Scientist: The target is a DUF503 domain-containing protein from Acidobacteriota.

Target sequence: MYVGIGILDLHLPWATDLKARRRVVRGLVDRVHARHRISIAETGDPGLPQRAQLGVAVVSGREDEVERMLQAVLDAADDVAEATVLDWSTRILEEEPS

Starting minibinder: MSEVEFLIRNAVAGLLYAVEQGSPRASHPIDKKRDRVNRRLTSPELRRLADELFDDIRAGDEAAAERRAEKLIREDAAQ

A model of the two together, with the target as the first chain:
């Protein structure tokens, strides 16, 4: 069993308030959810409308599927014109039940 | 505002910030934004201007990047 974890750090240069930031983040989350069963949510609130942090978690019996799902999150973030990816940190954990 | 202009202006603001912060992965978003802009440009001459813009961004030269962005936007609009 493989568990993928990701932390996505974004800059939103034209987000002038927290409402504008939430709109961009929600759009990204919705795009990911439309195509994948990936747990993704805003996980930090730096109090700055121009910064957003999202946490990602995925599980599969296949490591290559975890890798593809994590890549799909990065690809979706790269396609958001209003955002720039500042960092994308991932980790894949193998867990064997026996 | 045209889609090309929007992409260029967002790329300049976001990427200059990323470079200034010393982000360890700054080359990744530069390459992605460059590819996205280049897919929207219709001529090799415009793509060369875009390449120069993204080189200025990579160097952290804000004044040069802003001047080239305005030039690229004007020349694309004239097509």
């Amino acid at each position: 069993m493989y568990v993928g974890i990701g932390i996505l750090d974004l800059h939103l240069p034209w987000a002038t308030d927290l409402k504008a930031r939430r709109r961009v983040v929600r759009g990204l989350v919705d795009r990911v959810h439309a195509r994948h069963r990936i747990s993704i949510a805003e996980t930090g609130d730096p109090g700055l409308p121009q910064r957003a942090q999202l946490g990602v978690a995925v599980v599969s019996g296949r490591e290559d599927e975890v890798e593809r799902m994590l890549q799909a999150v990065l690809d979706a973030a790269d396609d958001v014109a209003e955002a720039t990816v500042l960092d994308w940190s991932t980790r894949i954990l193998e867990e064997e039940p026996s | 505002m045209s889609e090309v202009e929007f992409l260029i202006r967002n790329a300049v603001a976001g990427l200059l910030y990323a470079v200034e912060q010393g982000s360890p992965r700054a080359s990744h978003p530069i390459d992605k934004k460059r590819d996205r802009v280049n897919r929207r440009l219709t001529s090799p001459e415009l793509r060369r201007l875009a390449d120069e813009l993204f080189d200025d961004i990579r160097a952290g030269d804000e004044a040069a990047a802003e001047r080239r962005a305005e030039k690229l936007i004007r020349e694309d609009a004239a097509q």

Colleague: All structures and binding effects here are computed predictions, not measurements.

Scientist: What does Gly14Tyr do in the binder's first helix?

Colleague: Predicted binding is reduced. The glycine just grazes the target's His11, Pro13 and Thr84, and with tyrosine the binder cannot be placed reliably. There may be too little room for a ring, so glycine stays.

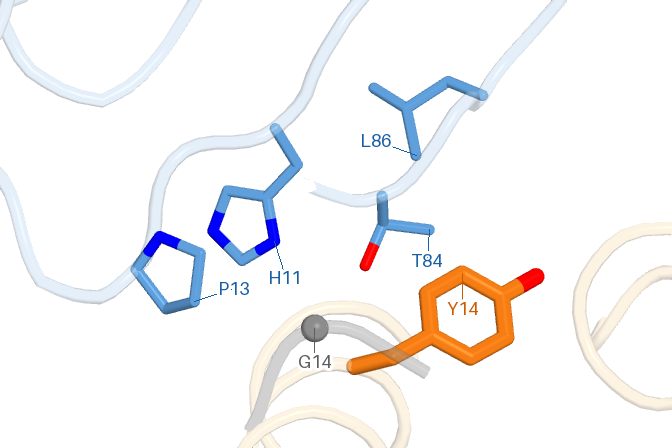
Gly14Tyr near the target's His11, Pro13, Thr84 and Leu86, with the old side chain gray, the new one orange and target residues blue. Each close-up shows one of several predicted models, with close polar atoms joined by dashes; the discussion ignores those that don't recur across predictions.

Scientist: And Asn10Leu, in the same helix?

Colleague: It greatly reduces predicted binding. The asparagine rests against the target's Trp14. Leucine would seem a natural partner for an aromatic ring, but no dependable complex emerges to show what it does.

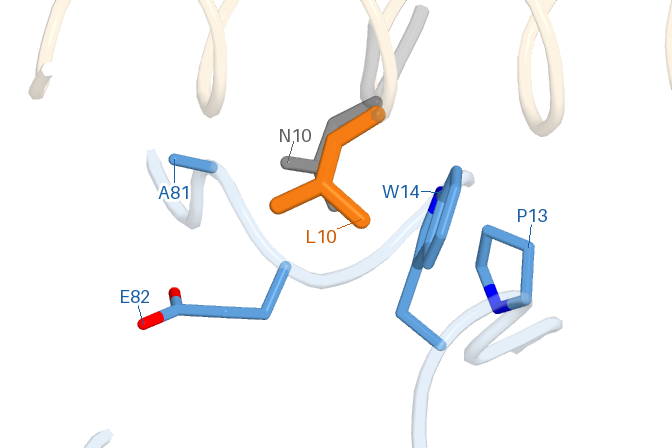
Asn10Leu beside the target's Pro13, Trp14, Ala81 and Glu82.

Scientist: What about Pro29Glu, in the second helix?

Colleague: Predicted binding is greatly improved. Proline lies against the target's Thr84; glutamate keeps that contact, extends to Val85 and hydrogen-bonds to its backbone. The binder's Arg25 gains a salt bridge to the target's Asp78 and contact with Val85, while the binder's Asn10 reaches the target's Glu82. These gains apparently outweigh placing glutamate near the negative Asp78, and the binder's His28 and Arg36 losing some contacts. This becomes the best design so far.

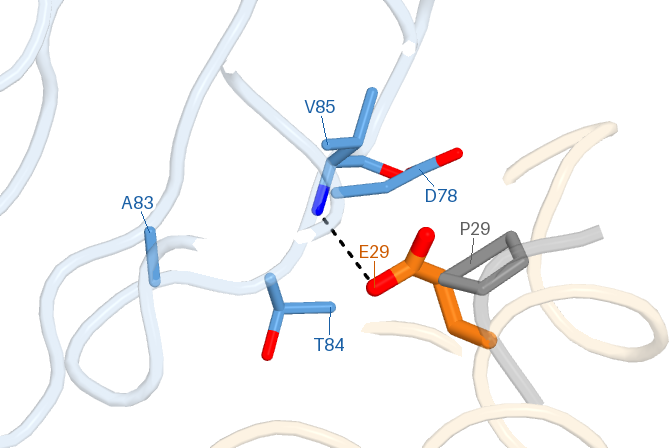
Pro29Glu with the target's Asp78, Ala83, Thr84 and Val85.

Scientist: Building on that, how does Phe6Met/Leu7Phe fare?

Colleague: Predicted binding is sharply reduced. In the first helix, Phe6 nestles against the target's Trp14, Ala81 and Glu82, while Leu7 only skims Ala81. The new complex is too uncertain to interpret, and neither change can be blamed individually.

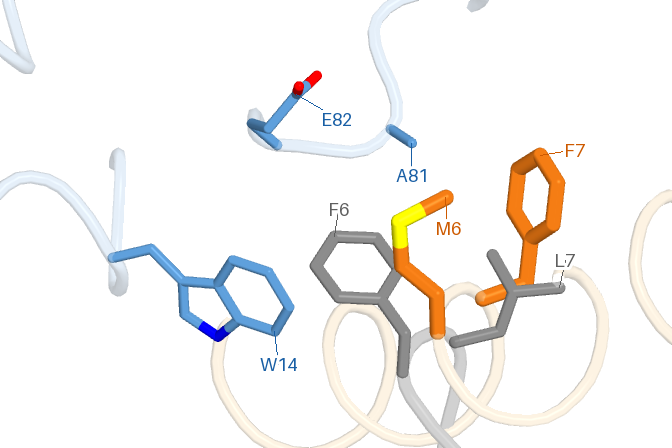
Phe6Met/Leu7Phe near the target's Trp14, Ala81 and Glu82.

Scientist: And Phe6Arg/Asp35Glu?

Colleague: The pair leaves predicted binding much reduced. Arginine holds none of phenylalanine's contacts, and position 35, in the second helix, stays off the target with either acid. The binder's Asn10 trades the target's Glu82 for a hydrogen bond to Trp14, while the binder's Met1 leaves that tryptophan. Losing the phenylalanine's nonpolar surface is the likelier cause.

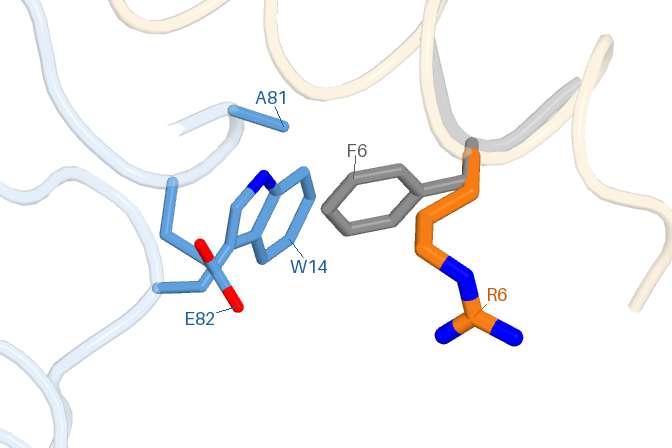
Phe6Arg with the target's Trp14, Ala81 and Glu82.

Scientist: What happens with Phe6Glu/Gly14Ser?

Colleague: Predicted binding is greatly reduced. Serine meets the target's Pro13 and hydrogen-bonds to Thr84, but glutamate abandons phenylalanine's patch, perhaps repelled by the target's Glu82. The binder's Met1 and Ala13 also lose contacts. Serine's own effect cannot be separated out.

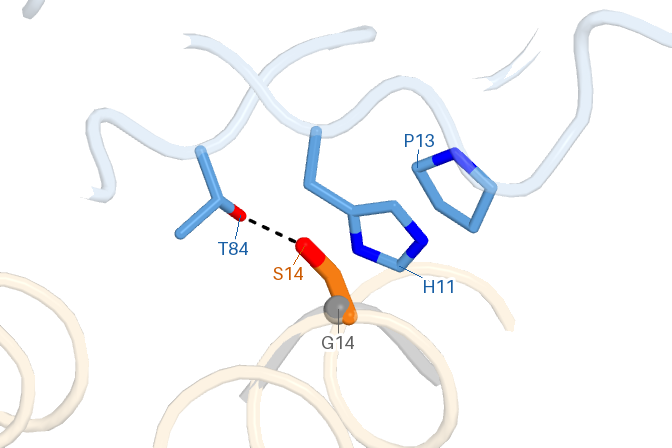
Gly14Ser beside the target's His11, Pro13 and Thr84.

Scientist: What does Asn10Leu do now that the binder carries Glu29?

Colleague: Again, predicted binding is heavily reduced. Asparagine touches the target's Glu82 here, whereas leucine settles against Pro13 and Trp14. Meanwhile, the binder's Ala13 leaves the target's Pro13, its Glu29 loses the backbone bond to Val85, and its Lys33 leaves Thr84. Fitting leucine in seems to disturb both helices.

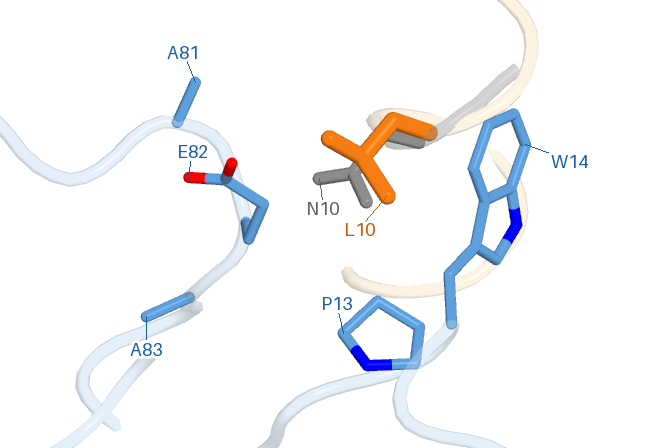
Asn10Leu among the target's Pro13, Trp14, Ala81, Glu82 and Ala83.

Scientist: How about Lys33Arg, in the second helix?

Colleague: Predicted binding is greatly reduced, despite the conserved charge. Lysine lies along the target's Thr84 and hydrogen-bonds to the Ala83 backbone; arginine bonds to the Ala81 backbone instead. The binder's Arg25 gains a backbone bond to the target's Val85, but its Asn10 loses Glu82. The broader arginine tip probably fits this spot less well.

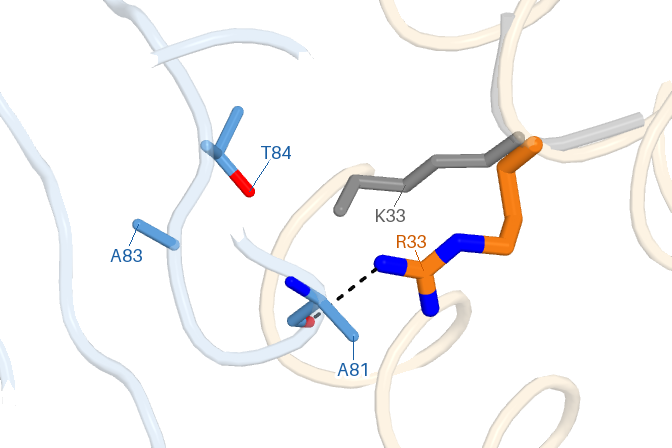
Lys33Arg with the target's Ala81, Ala83 and Thr84.

Scientist: And Phe6Arg by itself?

Colleague: It strongly reduces predicted binding. As before, arginine finds no lasting partner, the binder's Met1 leaves the target's Trp14, and its Asn10 switches from Glu82 to Trp14. So the earlier loss does not require Asp35Glu.

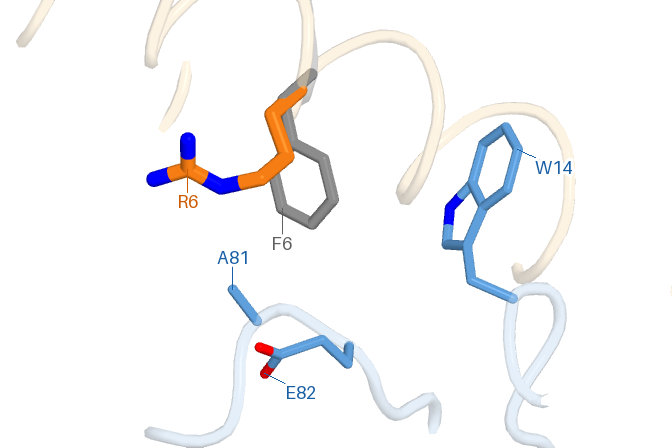
Phe6Arg near the target's Trp14, Ala81 and Glu82.

Scientist: What about Phe6Arg/Asn10Leu together?

Colleague: Predicted binding is improved, although each change alone is costly. Leucine now covers the target's Trp14, Ala81 and Glu82, the patch phenylalanine held. Arginine lies against Trp14 and forms a salt bridge with Glu82. Plausibly, phenylalanine and leucine compete for one space, while arginine needs a nonpolar neighbor to fill it. The binder's Lys32 loses a backbone bond to the target's Asp78, but both changes join Glu29 in the best design so far.

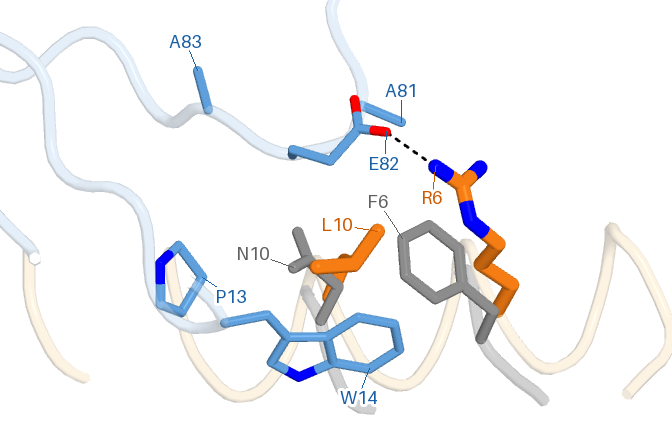
Phe6Arg/Asn10Leu with the target's Pro13, Trp14, Ala81, Glu82 and Ala83.

Scientist: From there, what does Glu29Lys do?

Colleague: Predicted binding is drastically reduced, with no trustworthy placement of the binder. Lysine might look better suited to the target's nearby Asp78. However, glutamate can accept a hydrogen bond from the target's Val85 backbone and a lysine side chain cannot, which may matter more than the neighboring charge.

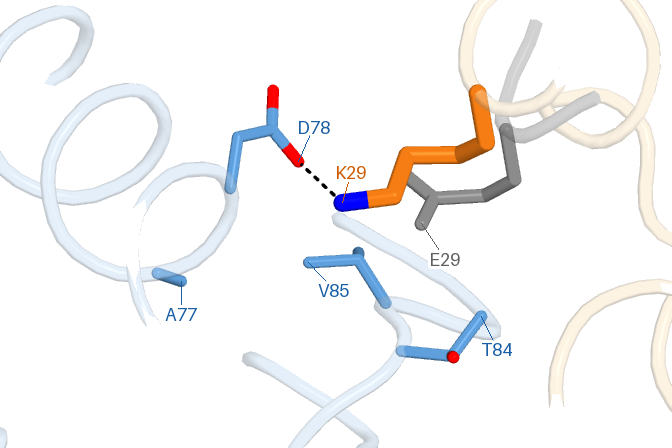
Glu29Lys near the target's Ala77, Asp78, Thr84 and Val85.

Scientist: And Arg36Ala, farther along the second helix?

Colleague: That greatly reduces predicted binding. Arginine makes a salt bridge with the target's Asp79 and a hydrogen bond to the Asp78 backbone. Alanine reaches neither, and the binder's Lys33 slips off the target's Thr84. This acidic helix end seems to favor a long, positive side chain.

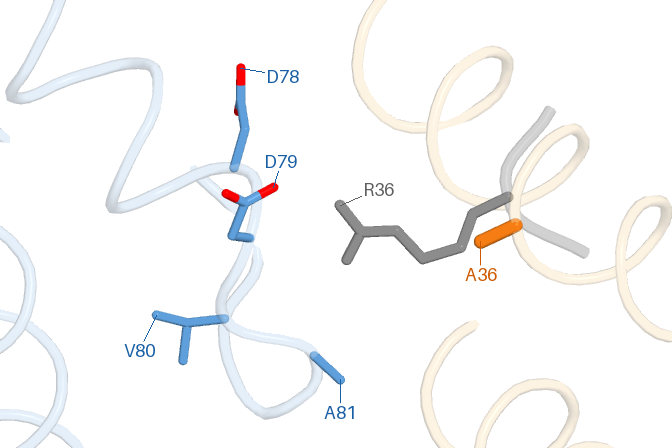
Arg36Ala facing the target's Asp78, Asp79, Val80 and Ala81.

Scientist: How does Arg6Leu/Arg36Leu fare?

Colleague: Predicted binding is far reduced, and the complex becomes uncertain. Leucines cannot replace the salt bridges to the target's Glu82 and Asp79. Given the alanine result, losing the binder's Arg36 might be enough, but this step cannot apportion the effect.

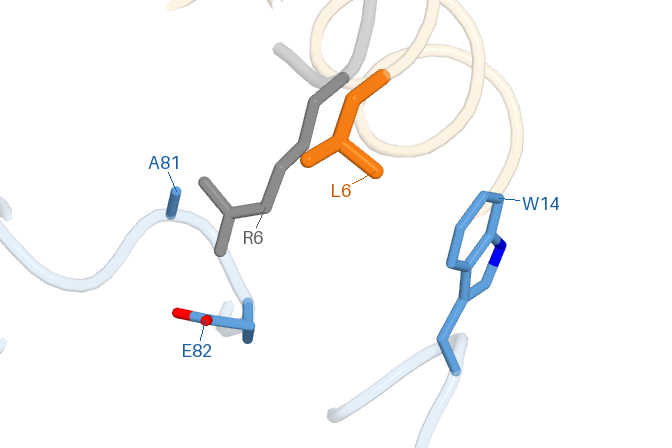
Arg6Leu beside the target's Trp14, Ala81 and Glu82.

Scientist: What about Met1Gln/Tyr17Pro?

Colleague: Here predicted binding is greatly reduced. At the binder's tip, glutamine gives up methionine's contact with the target's Trp14. In the first helix, tyrosine spans the target's His11, Arg51 and Leu86 and hydrogen-bonds to Arg51; proline retains only His11 and may distort the helix. Either change could contribute.

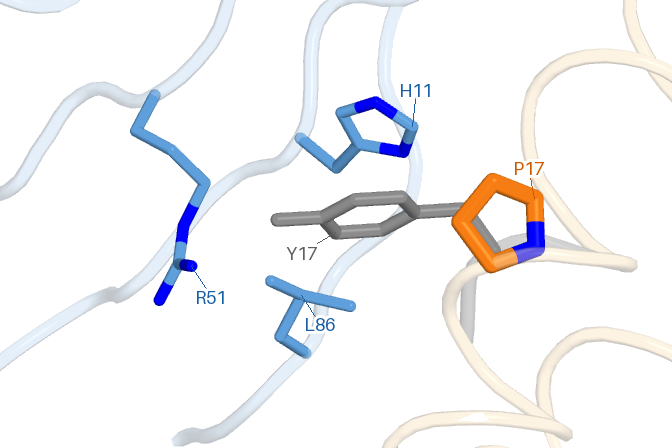
Tyr17Pro with the target's His11, Arg51 and Leu86.

Scientist: And His28Tyr, in the second helix?

Colleague: Predicted binding is essentially unchanged. Histidine only brushes the target's Asp78, whereas tyrosine hydrogen-bonds to it. An exposed hydrogen bond may gain little over bonding to water. Histidine stays.

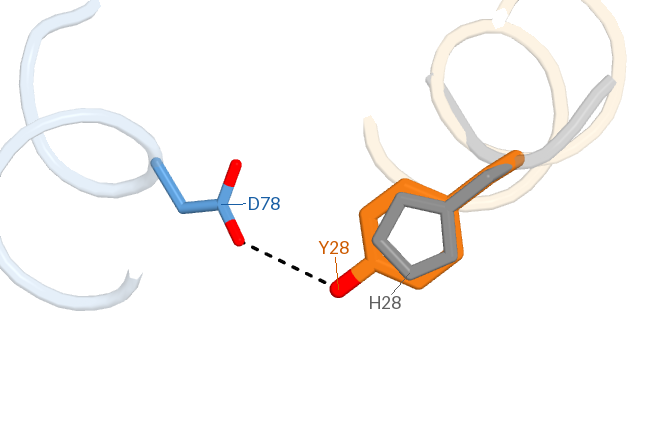
His28Tyr next to the target's Asp78.

Scientist: What does Leu15Gly do in the first helix?

Colleague: It improves predicted binding. Leucine hardly reaches the target's Thr84, and glycine makes no lasting contact, so the differences lie elsewhere. The binder's Arg25 gains a hydrogen bond to the target's Val85 backbone, its Lys33 swaps the Ala83 backbone for a bond to Thr84, and its Arg36 meets Ala81. Removing bulk may let the binder settle differently, though the contacts do not establish why. Gly15 joins the best design so far.

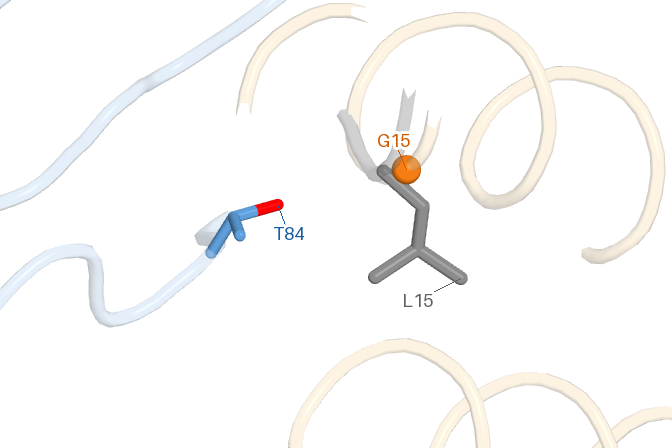
Leu15Gly near the target's Thr84.

Scientist: And Pro24Leu, in the loop between those helices?

Colleague: Predicted binding is about unchanged. Proline is only marginally in touch with the target's Leu86 and Asp87, and leucine engages neither, suggesting this side chain contributes little. Proline is kept.

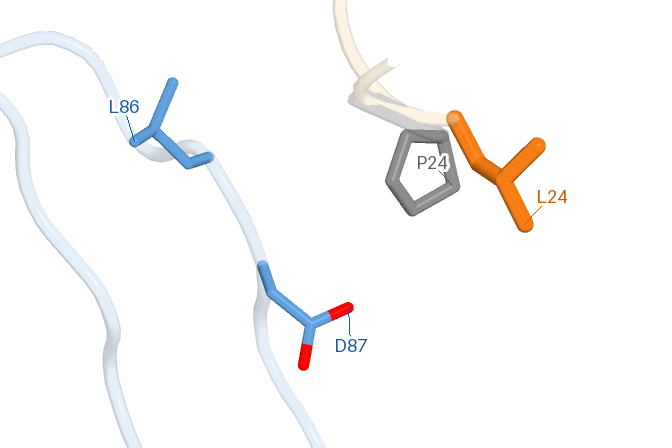
Pro24Leu near the target's Leu86 and Asp87.

Scientist: Which design comes out best overall?

Colleague: The one carrying Phe6Arg/Asn10Leu/Leu15Gly/Pro29Glu. Its predicted binding is greatly improved over the start, and its interface is modelled with confidence.

Final sequence: MSEVERLIRLAVAGGLYAVEQGSPRASHEIDKKRDRVNRRLTSPELRRLADELFDDIRAGDEAAAERRAEKLIREDAAQ

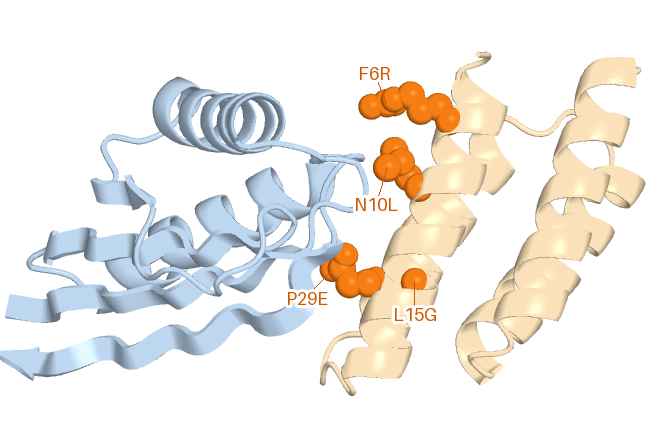
The final complex, with the target pale blue, the binder pale orange and side chains that differ from the start as orange spheres.

Scientist: So what does this target want from a binder?

Colleague: The predictions favor nonpolar cover for the target's Trp14 and Ala81, with a positive charge beside Glu82. The binder's Leu10 and Arg6 supply these as a pair, with Met1 and Arg9 also against the tryptophan. Farther along, the binder's Ala13 meets the target's Pro13, and its aromatic Tyr17 covers His11, Arg51 and Leu86.

Along the target's strand from Thr84 to Asp87, the predictions favor hydrogen-bonding partners: the binder's Glu29 and Arg25 for the Val85 backbone, Ser23 for the Leu86 backbone, and Lys33 for Thr84. Around the target's acidic Asp78 and Asp79, they favor long, positive side chains, as at the binder's Arg25, Lys32 and Arg36. Glycine suits binder positions 14 and 15, while the changes at 24 and 28 make little difference.

They argue against a bulky ring at binder position 14, lysine at 29, arginine at 33, removing Arg36, and adopting Arg6 or Leu10 without the other.